The target is a DUF5606 domain-containing protein from an uncultured Porphyromonas species: MLKTILSVSGKPGLYRLLSQGKNNLIVESLQTGQRIPIHPKDRVVSLGDISMFTDAEDIALSEVLTRVHQRQSGAPFTDDLLKDGDALRSVFAEILPSYDRDRVYTSDIKKLFTWYNILVSAGITSFGEAEEDTRDH

The starting design is a minibinder of 86 residues: MKIKPEKIKYGDSMTEEHKKEAIMILDDIKEELKKLGSEKLAKEIEKDIKIFRMMLEDPPPEQEDEAMKMFDKIHEKYEKKIEELQ

Backbone model:
């Protein structure tokens, strides 16, 4: 479940929500384990609140990450791939062919794949409570 | 990317878990100061941590705001010192 996984503007990486106080949140870096306070002035987004644009219905980030994990067989993306804009777009087109090319930027794809690397490195490989059925007929 | 309008909620009061996590943040800073070679600053923050712990012992409601203001001041002060040492 991604609801407790946070992105904080101006801070690299991802954080796990540990506690909610009156004046701040306390979060923990998924990369370093460092605990920091987050204040109301900070811009914080739960990954569970993010969707990606397609040519039809928006798709929850949890479903996109599930597809990424399936395509990668749990392996992280390499730094070389993350630096290659053409490769990013090509790989993402395999994962989500219907993505909206006008509203999903290469930087969004890079961010998504970077987040995937952080999540799997932290041992988070189940991204949603209910996945769409991927049954073949 | 599209973000839903829901925002993360803050609590009404300081829970015991939040107190514990706040103290752990300051202890982590103390240990980082030791790693950076500043035993003087580590001893200074330890004094502040002791006062903060005392403020957290059974505080009346109006003291919770003061405790969190003290936390913010300690956190900001010593994070700045860590940045200066790096």
């Amino acid at each position: 479940m991604l609801k407790t996984i946070l992105s904080v503007s101006g801070k690299p990486g991802l954080y796990r929500l540990l506690s909610q106080g009156k004046n701040n949140l306390i979060v923990e870096s998924l990369q370093t384990g460092q605990r920091i306070p987050i204040h109301p002035k900070d811009r914080v987004v739960s990954l569970g609140d993010i969707s990606m644009f397609t040519d039809a219905e928006d798709i929850a980030l949890s479903e996109v990450l599930t597809r990424v994990h399936q395509r990668q067989s749990g392996a992280p993306f390499t730094d070389d791939l993350l630096k290659d804009g053409d490769a990013l777009r090509s790989v993402f087109a395999e994962i989500l062919p219907s993505y909206d090319r006008d509203r999903v930027y290469t930087s969004d794809i890079k961010k998504l794949f970077t987040w995937y690397n952080i999540l799997v490195s932290a041992g988070i490989t189940s991204f949603g409570e209910a996945e769409e059925d991927t049954r073949d007929h | 990317m599209k973000i839903k309008p829901e925002k993360i909620k803050y609590g009404d009061s300081m829970t015991e878990e939040h107190k514990k996590e706040a103290i752990m943040i300051l202890d982590d800073i103390k240990e980082e100061l030791k790693k950076l070679g500043s035993e003087k600053l580590a001893k200074e923050i330890e004094k502040d941590i002791k006062i903060f712990r005392m403020m957290l012992e059974d505080p009346p409601p109006e003291q919770e705001d003061e405790a969190m203001k003290m936390f913010d001041k300690i956190h900001e002060k010593y994070e700045k010192k860590i940045e200066e040492l790096q």

The binder's N-terminal loop runs past target residues D49 to F53, with its tip against a hydrophobic patch that includes target L112 and W115. Its first and third helices face a second region, made up of the target's L18 to I26 segment and the neighbouring stretch from R35 to H39. Nothing here has been made or assayed, so structures and outcomes alike are computed.

## Candidate 1: K4Y and D72E

Binder K4 lies against target D49, with a hydrogen bond between their backbones, while binder D72, on the third helix, hydrogen bonds to target H39. After K4Y and D72E, the predicted affinity is lower than that of the starting design, which remains the current lead. The complex has no dependable pose. Removing a positive charge beside an aspartate could be costly, but this pair cannot tell us which replacement matters.

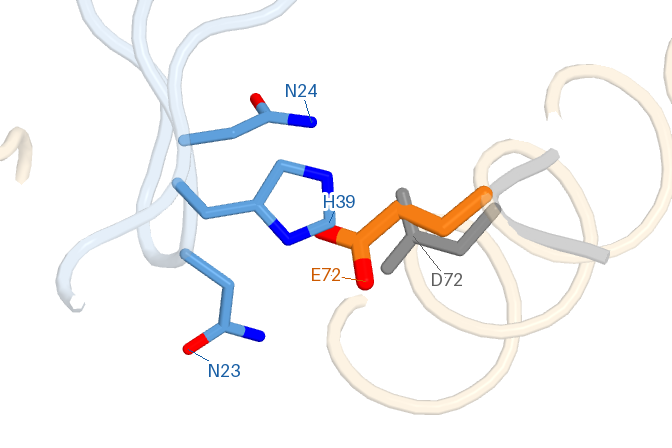
Binder D72E near target N23, N24 and H39, with the old side chain in gray, the new one in orange and target residues in blue. Dashes in these pictures mark polar contacts in a single prediction; the text counts only contacts that most of the models share.

## Candidate 2: I25M and D72H

Binder I25, on the first helix, nestles against target I26, R35 and I36, and binder D72 is the partner of target H39. With I25M and D72H, the binder's modelled hold on the target loosens, and neither is kept. The binder cannot be placed reliably. Methionine may be too long for the space, or the lost carboxylate may be missed.

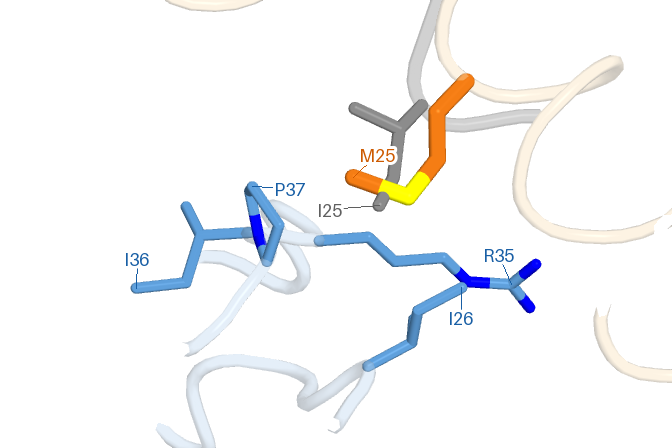
Binder I25M with target I26, R35, I36 and P37.

## Candidate 3: M1V

Binder M1 reaches in among target I50, M52, D108, L112 and W115. In this model, M1V appears to leave the binder worse at binding the target, so methionine stays. The pose becomes uncertain. Valine is also hydrophobic, but it is short and branched, and probably cannot reach across the patch as a long, flexible methionine can.

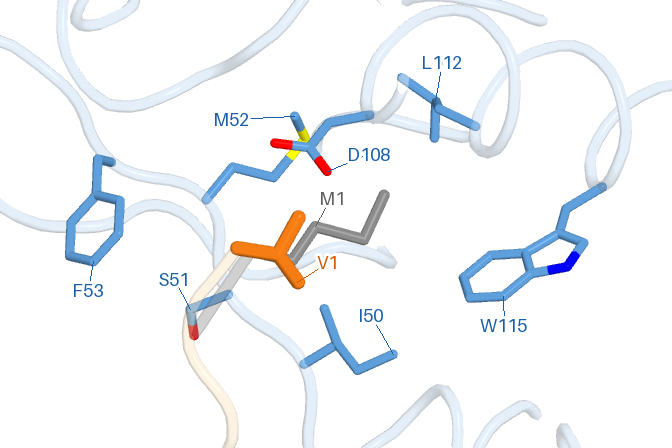
Binder M1V with target I50, M52, D108, L112 and W115.

## Candidate 4: D28Y

Binder D28, on the first helix, forms a salt bridge with target R35. Variant D28Y is predicted to lower affinity and is set aside. No clear binding arrangement emerges. The simplest reading is that the arginine favors a negative partner here, and a neutral ring is a poor substitute.

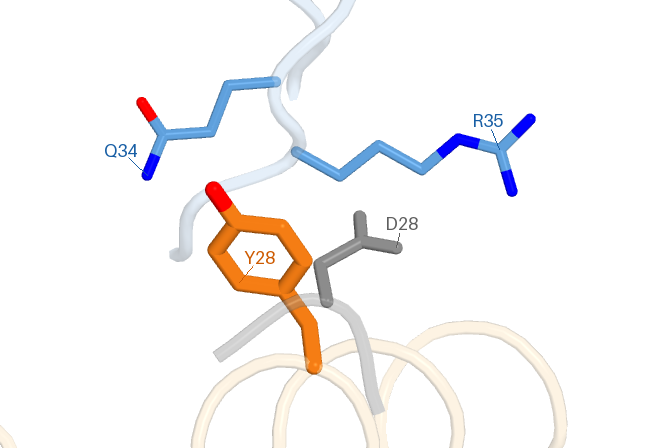
Binder D28Y beside target Q34 and R35.

## Candidate 5: I3D and E21K

Binder I3 rests on target V45, while binder E21 lies across target L18 and I26 and pairs with target R35. The binder bearing I3D and E21K is expected to stick less well than the current lead, which stands. Its position on the target is unresolved. Either replacement could be responsible, since one puts a charge against a valine and the other puts a lysine near an arginine.

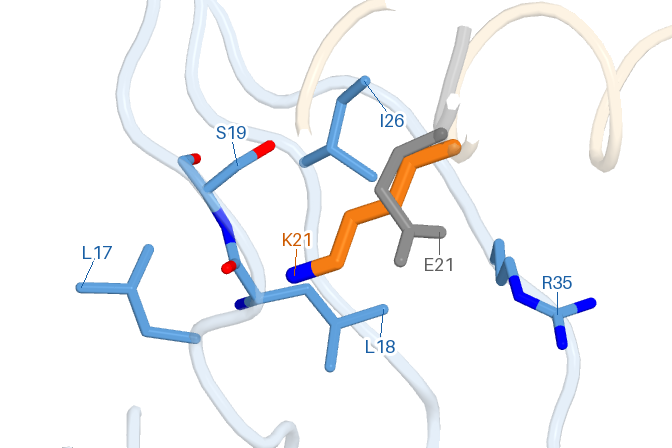
Binder E21K, laid onto the earlier design's pose, with target L18, S19, I26 and R35.

## Candidate 6: D28K and F71S

Binder D28 pairs with target R35, and binder F71, on the third helix, sits against target P37. After D28K and F71S, the computed affinity is lower, and both are dropped. There is no trustworthy pose to inspect. Losing the acid at 28 fits the result for D28Y, but serine also removes a ring that suits the flat face of a proline, so the cost may be shared.

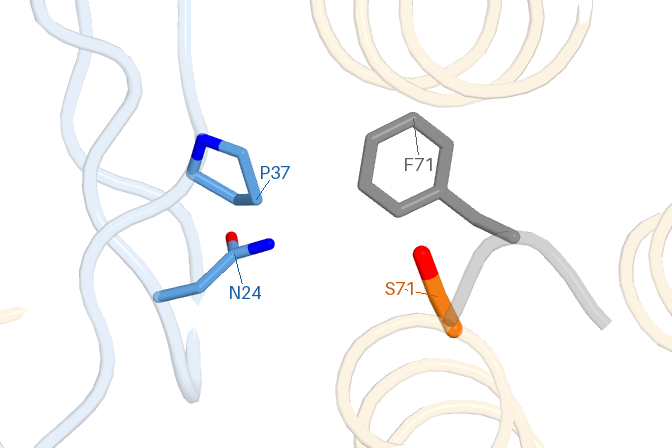
Binder F71S near target N24 and P37.

## Candidate 7: H18E and H75Y

Binder H18, on the first helix, covers target S19, G21, N24 and I26, hydrogen bonding to S19, N24 and the G21 backbone. Binder H75 touches target P37. With H18E and H75Y, the predicted grip weakens, so both histidines remain. The model settles on no convincing complex. Glutamate may cover this surface less well than a ring does, though the bulkier tyrosine could also contribute.

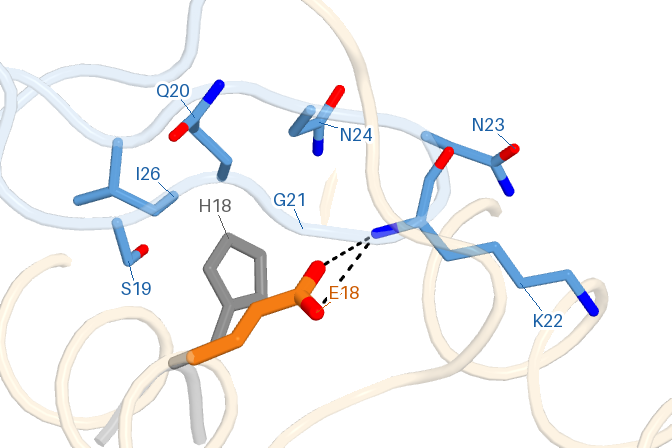
Binder H18E with target S19, G21, N24 and I26.

## Candidate 8: E21D and M24L

Binder E21 contacts target L18 and I26 and forms a salt bridge with target R35, against which binder M24 also lies. In this model, E21D and M24L appear to improve binding, and the candidate becomes the current lead.

The shorter D21 gives up the salt bridge and hydrogen bonds to target S19, still touching target I26. L24 takes over the contact with target R35. Elsewhere, binder H18 packs less against target N24, and binder K4 comes near the like charge of target K3. A short polar anchor and a less flexible hydrophobic side chain may seat the helix better, but their contributions cannot be separated.

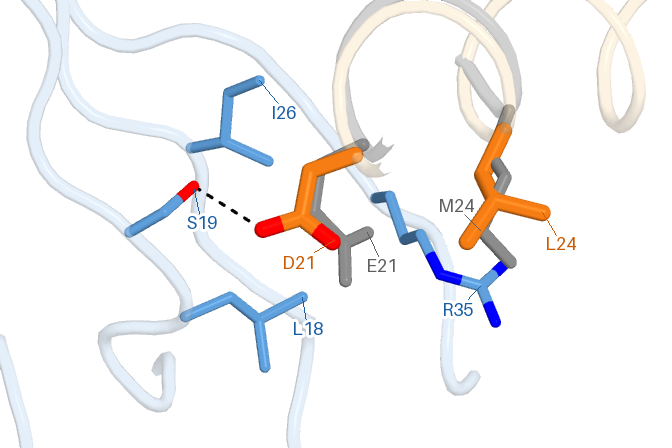
Binder E21D and M24L with target L18, S19, I26 and R35.

## Candidate 9: D65E and D72E

On the third helix, binder D65 forms a salt bridge with target K22, and binder D72 bonds to target H39. Variant D65E with D72E is predicted to leave affinity about the same, and the current lead is retained.

E65 finds no lasting partner, while E72 keeps target H39 and adds a hydrogen bond to target N24. The loss and gain may cancel, or both may be minor. Glutamate at 72 seems tolerable, which casts suspicion on K4Y in the first candidate, although the backgrounds differ.

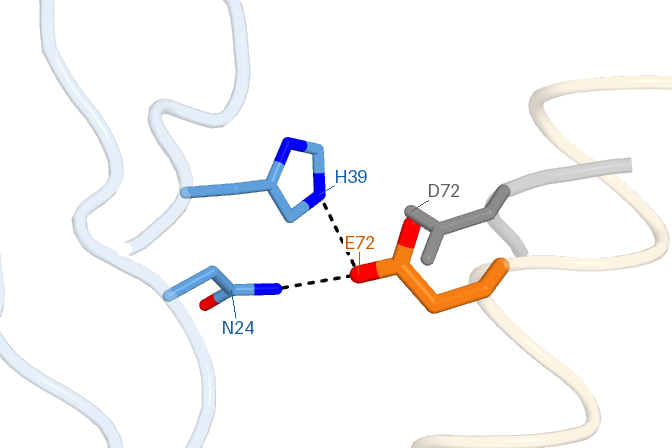
Binder D72E with target N24 and H39.

## Candidate 10: D72R

Binder D72 rests against target H39 and hydrogen bonds to it. The binder bearing D72R is expected to stick far less well than the current lead, so aspartate stays. The prediction loses any definite pose. Arginine reverses the charge, adds bulk and cannot accept a side-chain hydrogen bond. Together with the glutamate and histidine candidates, this suggests that the position favors a carboxylate.

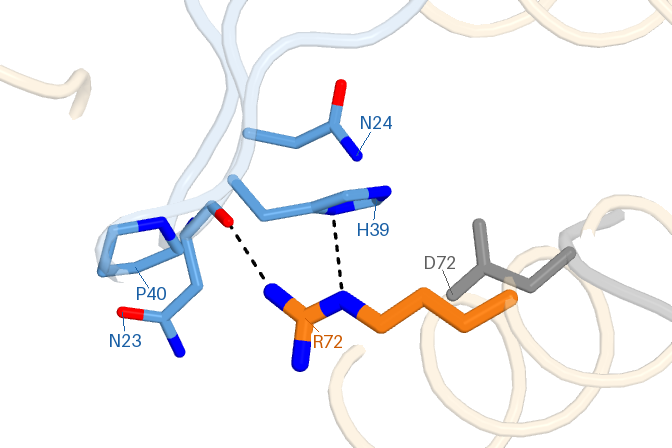
Binder D72R near target N23, N24, H39 and P40.

## Candidate 11: E6Y

Binder E6, in the N-terminal loop, sits close to the like charge of target D49. After E6Y, the predicted affinity is essentially unchanged, and the replacement is not adopted. The tyrosine removes that apparent repulsion and lies against target L6 and S46. These contacts do not explain why no gain follows.

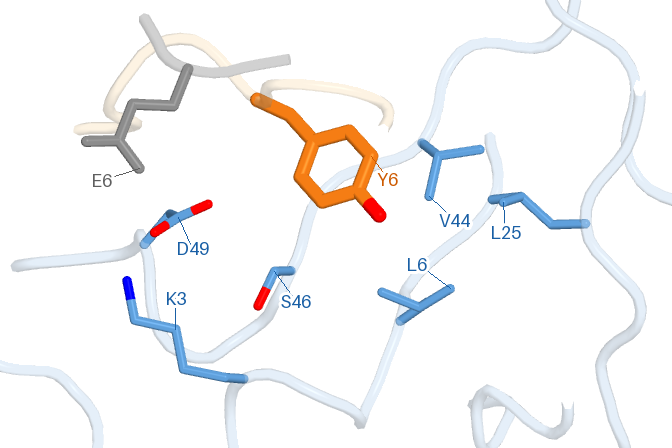
Binder E6Y with target L6, S46 and D49.

## Candidate 12: G11E and H18F

Binder G11 makes a backbone hydrogen bond with target G21. In the current lead, binder H18 lies over target S19, Q20, G21 and I26 and hydrogen bonds to target N24. With G11E and H18F, the modelled hold tightens, and both are carried forward.

E11 preserves the backbone bond and adds contact with target Q20. F18 covers the same surface as the histidine and packs against target N24 in place of the hydrogen bond, while binder Y10 loses touch with target P40. A nonpolar ring plausibly suits the exposed glycine and nearby isoleucine, but replacing the binder's glycine may also steady its loop, so neither gets sole credit.

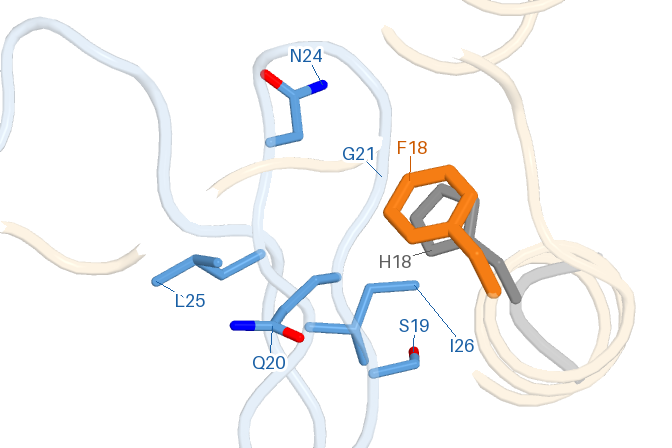
Binder H18F with target S19, Q20, G21, N24 and I26.

## Candidate 13: Y10H and E17K

Binder Y10 lies along target K22, N23, N24 and L25, whereas binder E17 only grazes target S19. In this model, Y10H and E17K appear to leave the binder no better or worse at binding, and the current lead stands. H10 meets the same target residues, and K17 just brushes target L18 and S19. Either ring seems adequate at 10, and 17 is probably too peripheral to matter much.

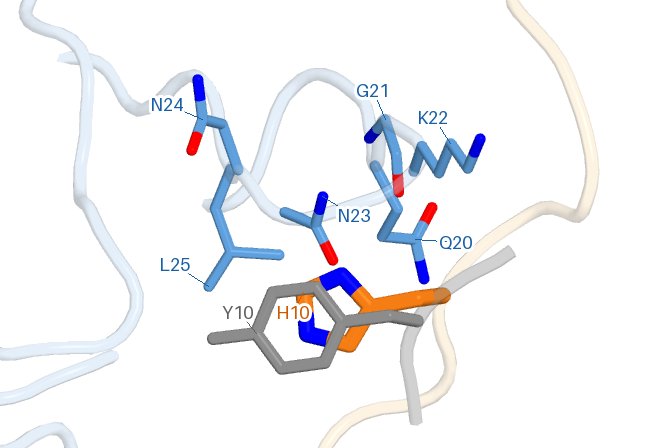
Binder Y10H with target K22, N23, N24 and L25.

## Candidate 14: S13I and F18K

Binder S13 has only a glancing contact with target K22, while binder F18 spans target S19, Q20, G21, N24 and I26. Variant S13I with F18K is predicted to lower affinity sharply and is discarded. No reliable docking remains. Both candidates with a flexible, charged residue at 18 fare worse, which suggests that the surface favors a ring, though each carries a second replacement.

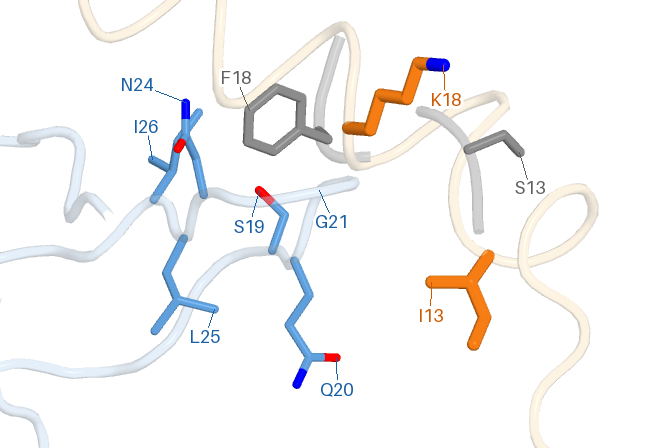
Binder F18K and S13I, laid onto the earlier design's pose, with target S19, Q20, G21, N24 and I26.

## Candidate 15: I25V

Binder I25 now touches target I26, R35, I36 and P37. The binder bearing I25V is expected to stick better than the current lead, and takes its place.

V25 keeps these contacts except the one with target P37. Binder D28 gains a hydrogen bond to the backbone of target R35, and binder E64 gains a salt bridge with target K22. Trimming a single carbon may let the helices settle more favorably, a reading consistent with the poorer prediction for the methionine candidate.

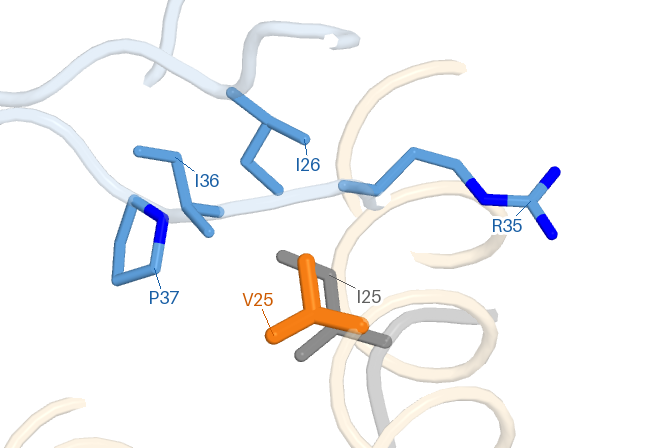
Binder I25V with target I26, R35, I36 and P37.

## Candidate 16: K9S and V25D

Binder K9 hydrogen bonds through its backbone to target Q20, and binder V25 sits against target I26, R35 and I36. After K9S and V25D, the predicted affinity is far lower, and neither is kept. The pose is no longer well defined. Serine can offer the same backbone bond, so the likelier cause is a charge pressed against the target's isoleucines, though this is not tested alone.

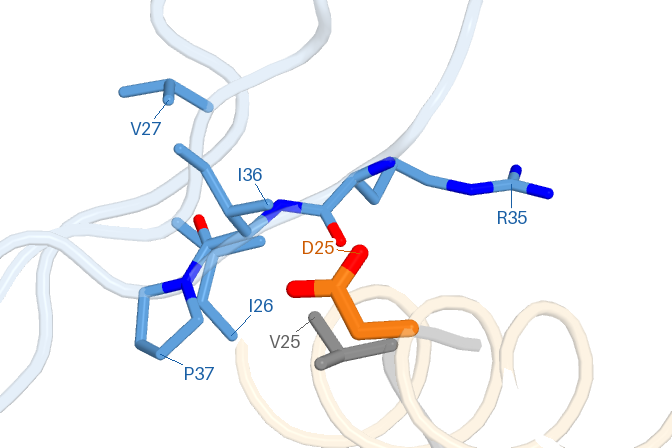
Binder V25D, laid onto the earlier design's pose, with target I26, R35, I36 and P37.

## What the predictions favor

The best design overall is candidate 15, which carries G11E, H18F, E21D, M24L and I25V. It is predicted to bind far better than the start, with a well-defined interface.

Its sequence is: MKIKPEKIKYEDSMTEEFKKDAILVLDDIKEELKKLGSEKLAKEIEKDIKIFRMMLEDPPPEQEDEAMKMFDKIHEKYEKKIEELQ

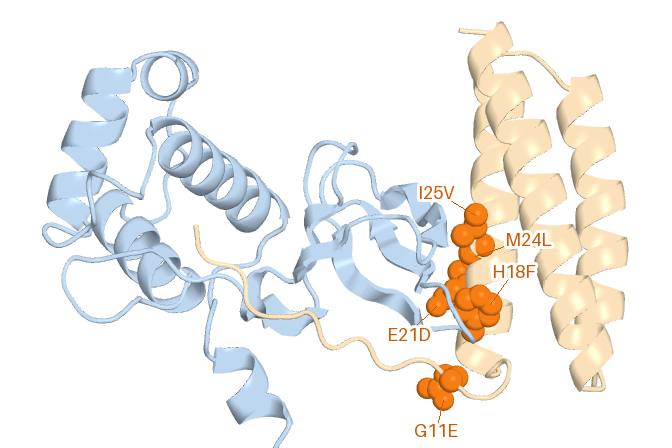
The whole final complex, with the target in pale blue, the binder in pale orange and the side chains that differ from the start as orange spheres.

In the binder's N-terminal loop, the predictions favor methionine over valine at 1, reaching the patch around target L112 and W115. Backbone hydrogen bonds from binder 2, 4, 9 and 11 hold the loop to target S51, D49, Q20 and G21. Binder I3 covers target V45, and tyrosine or histidine serves at 10.

On the first helix, they favor a ring at 18 over target G21, a small hydrophobic residue at 25 against target I26 and I36, and an acid at 28 facing target R35. Aspartate at 21 and leucine at 24 are supported as a pair, as are glutamate at 11 and phenylalanine at 18. On the third helix, they favor a carboxylate at 72 for target H39. The best design also has rings at 71 and 75 against target P37 and acids at 64 and 65 near target K22, though none is tested alone.

The clearest things to avoid are valine at 1, tyrosine at 28 and arginine at 72. Paired replacements also argue, less firmly, against charges at 3, 18 and 25, and against lysine at 21 or 28 near target R35.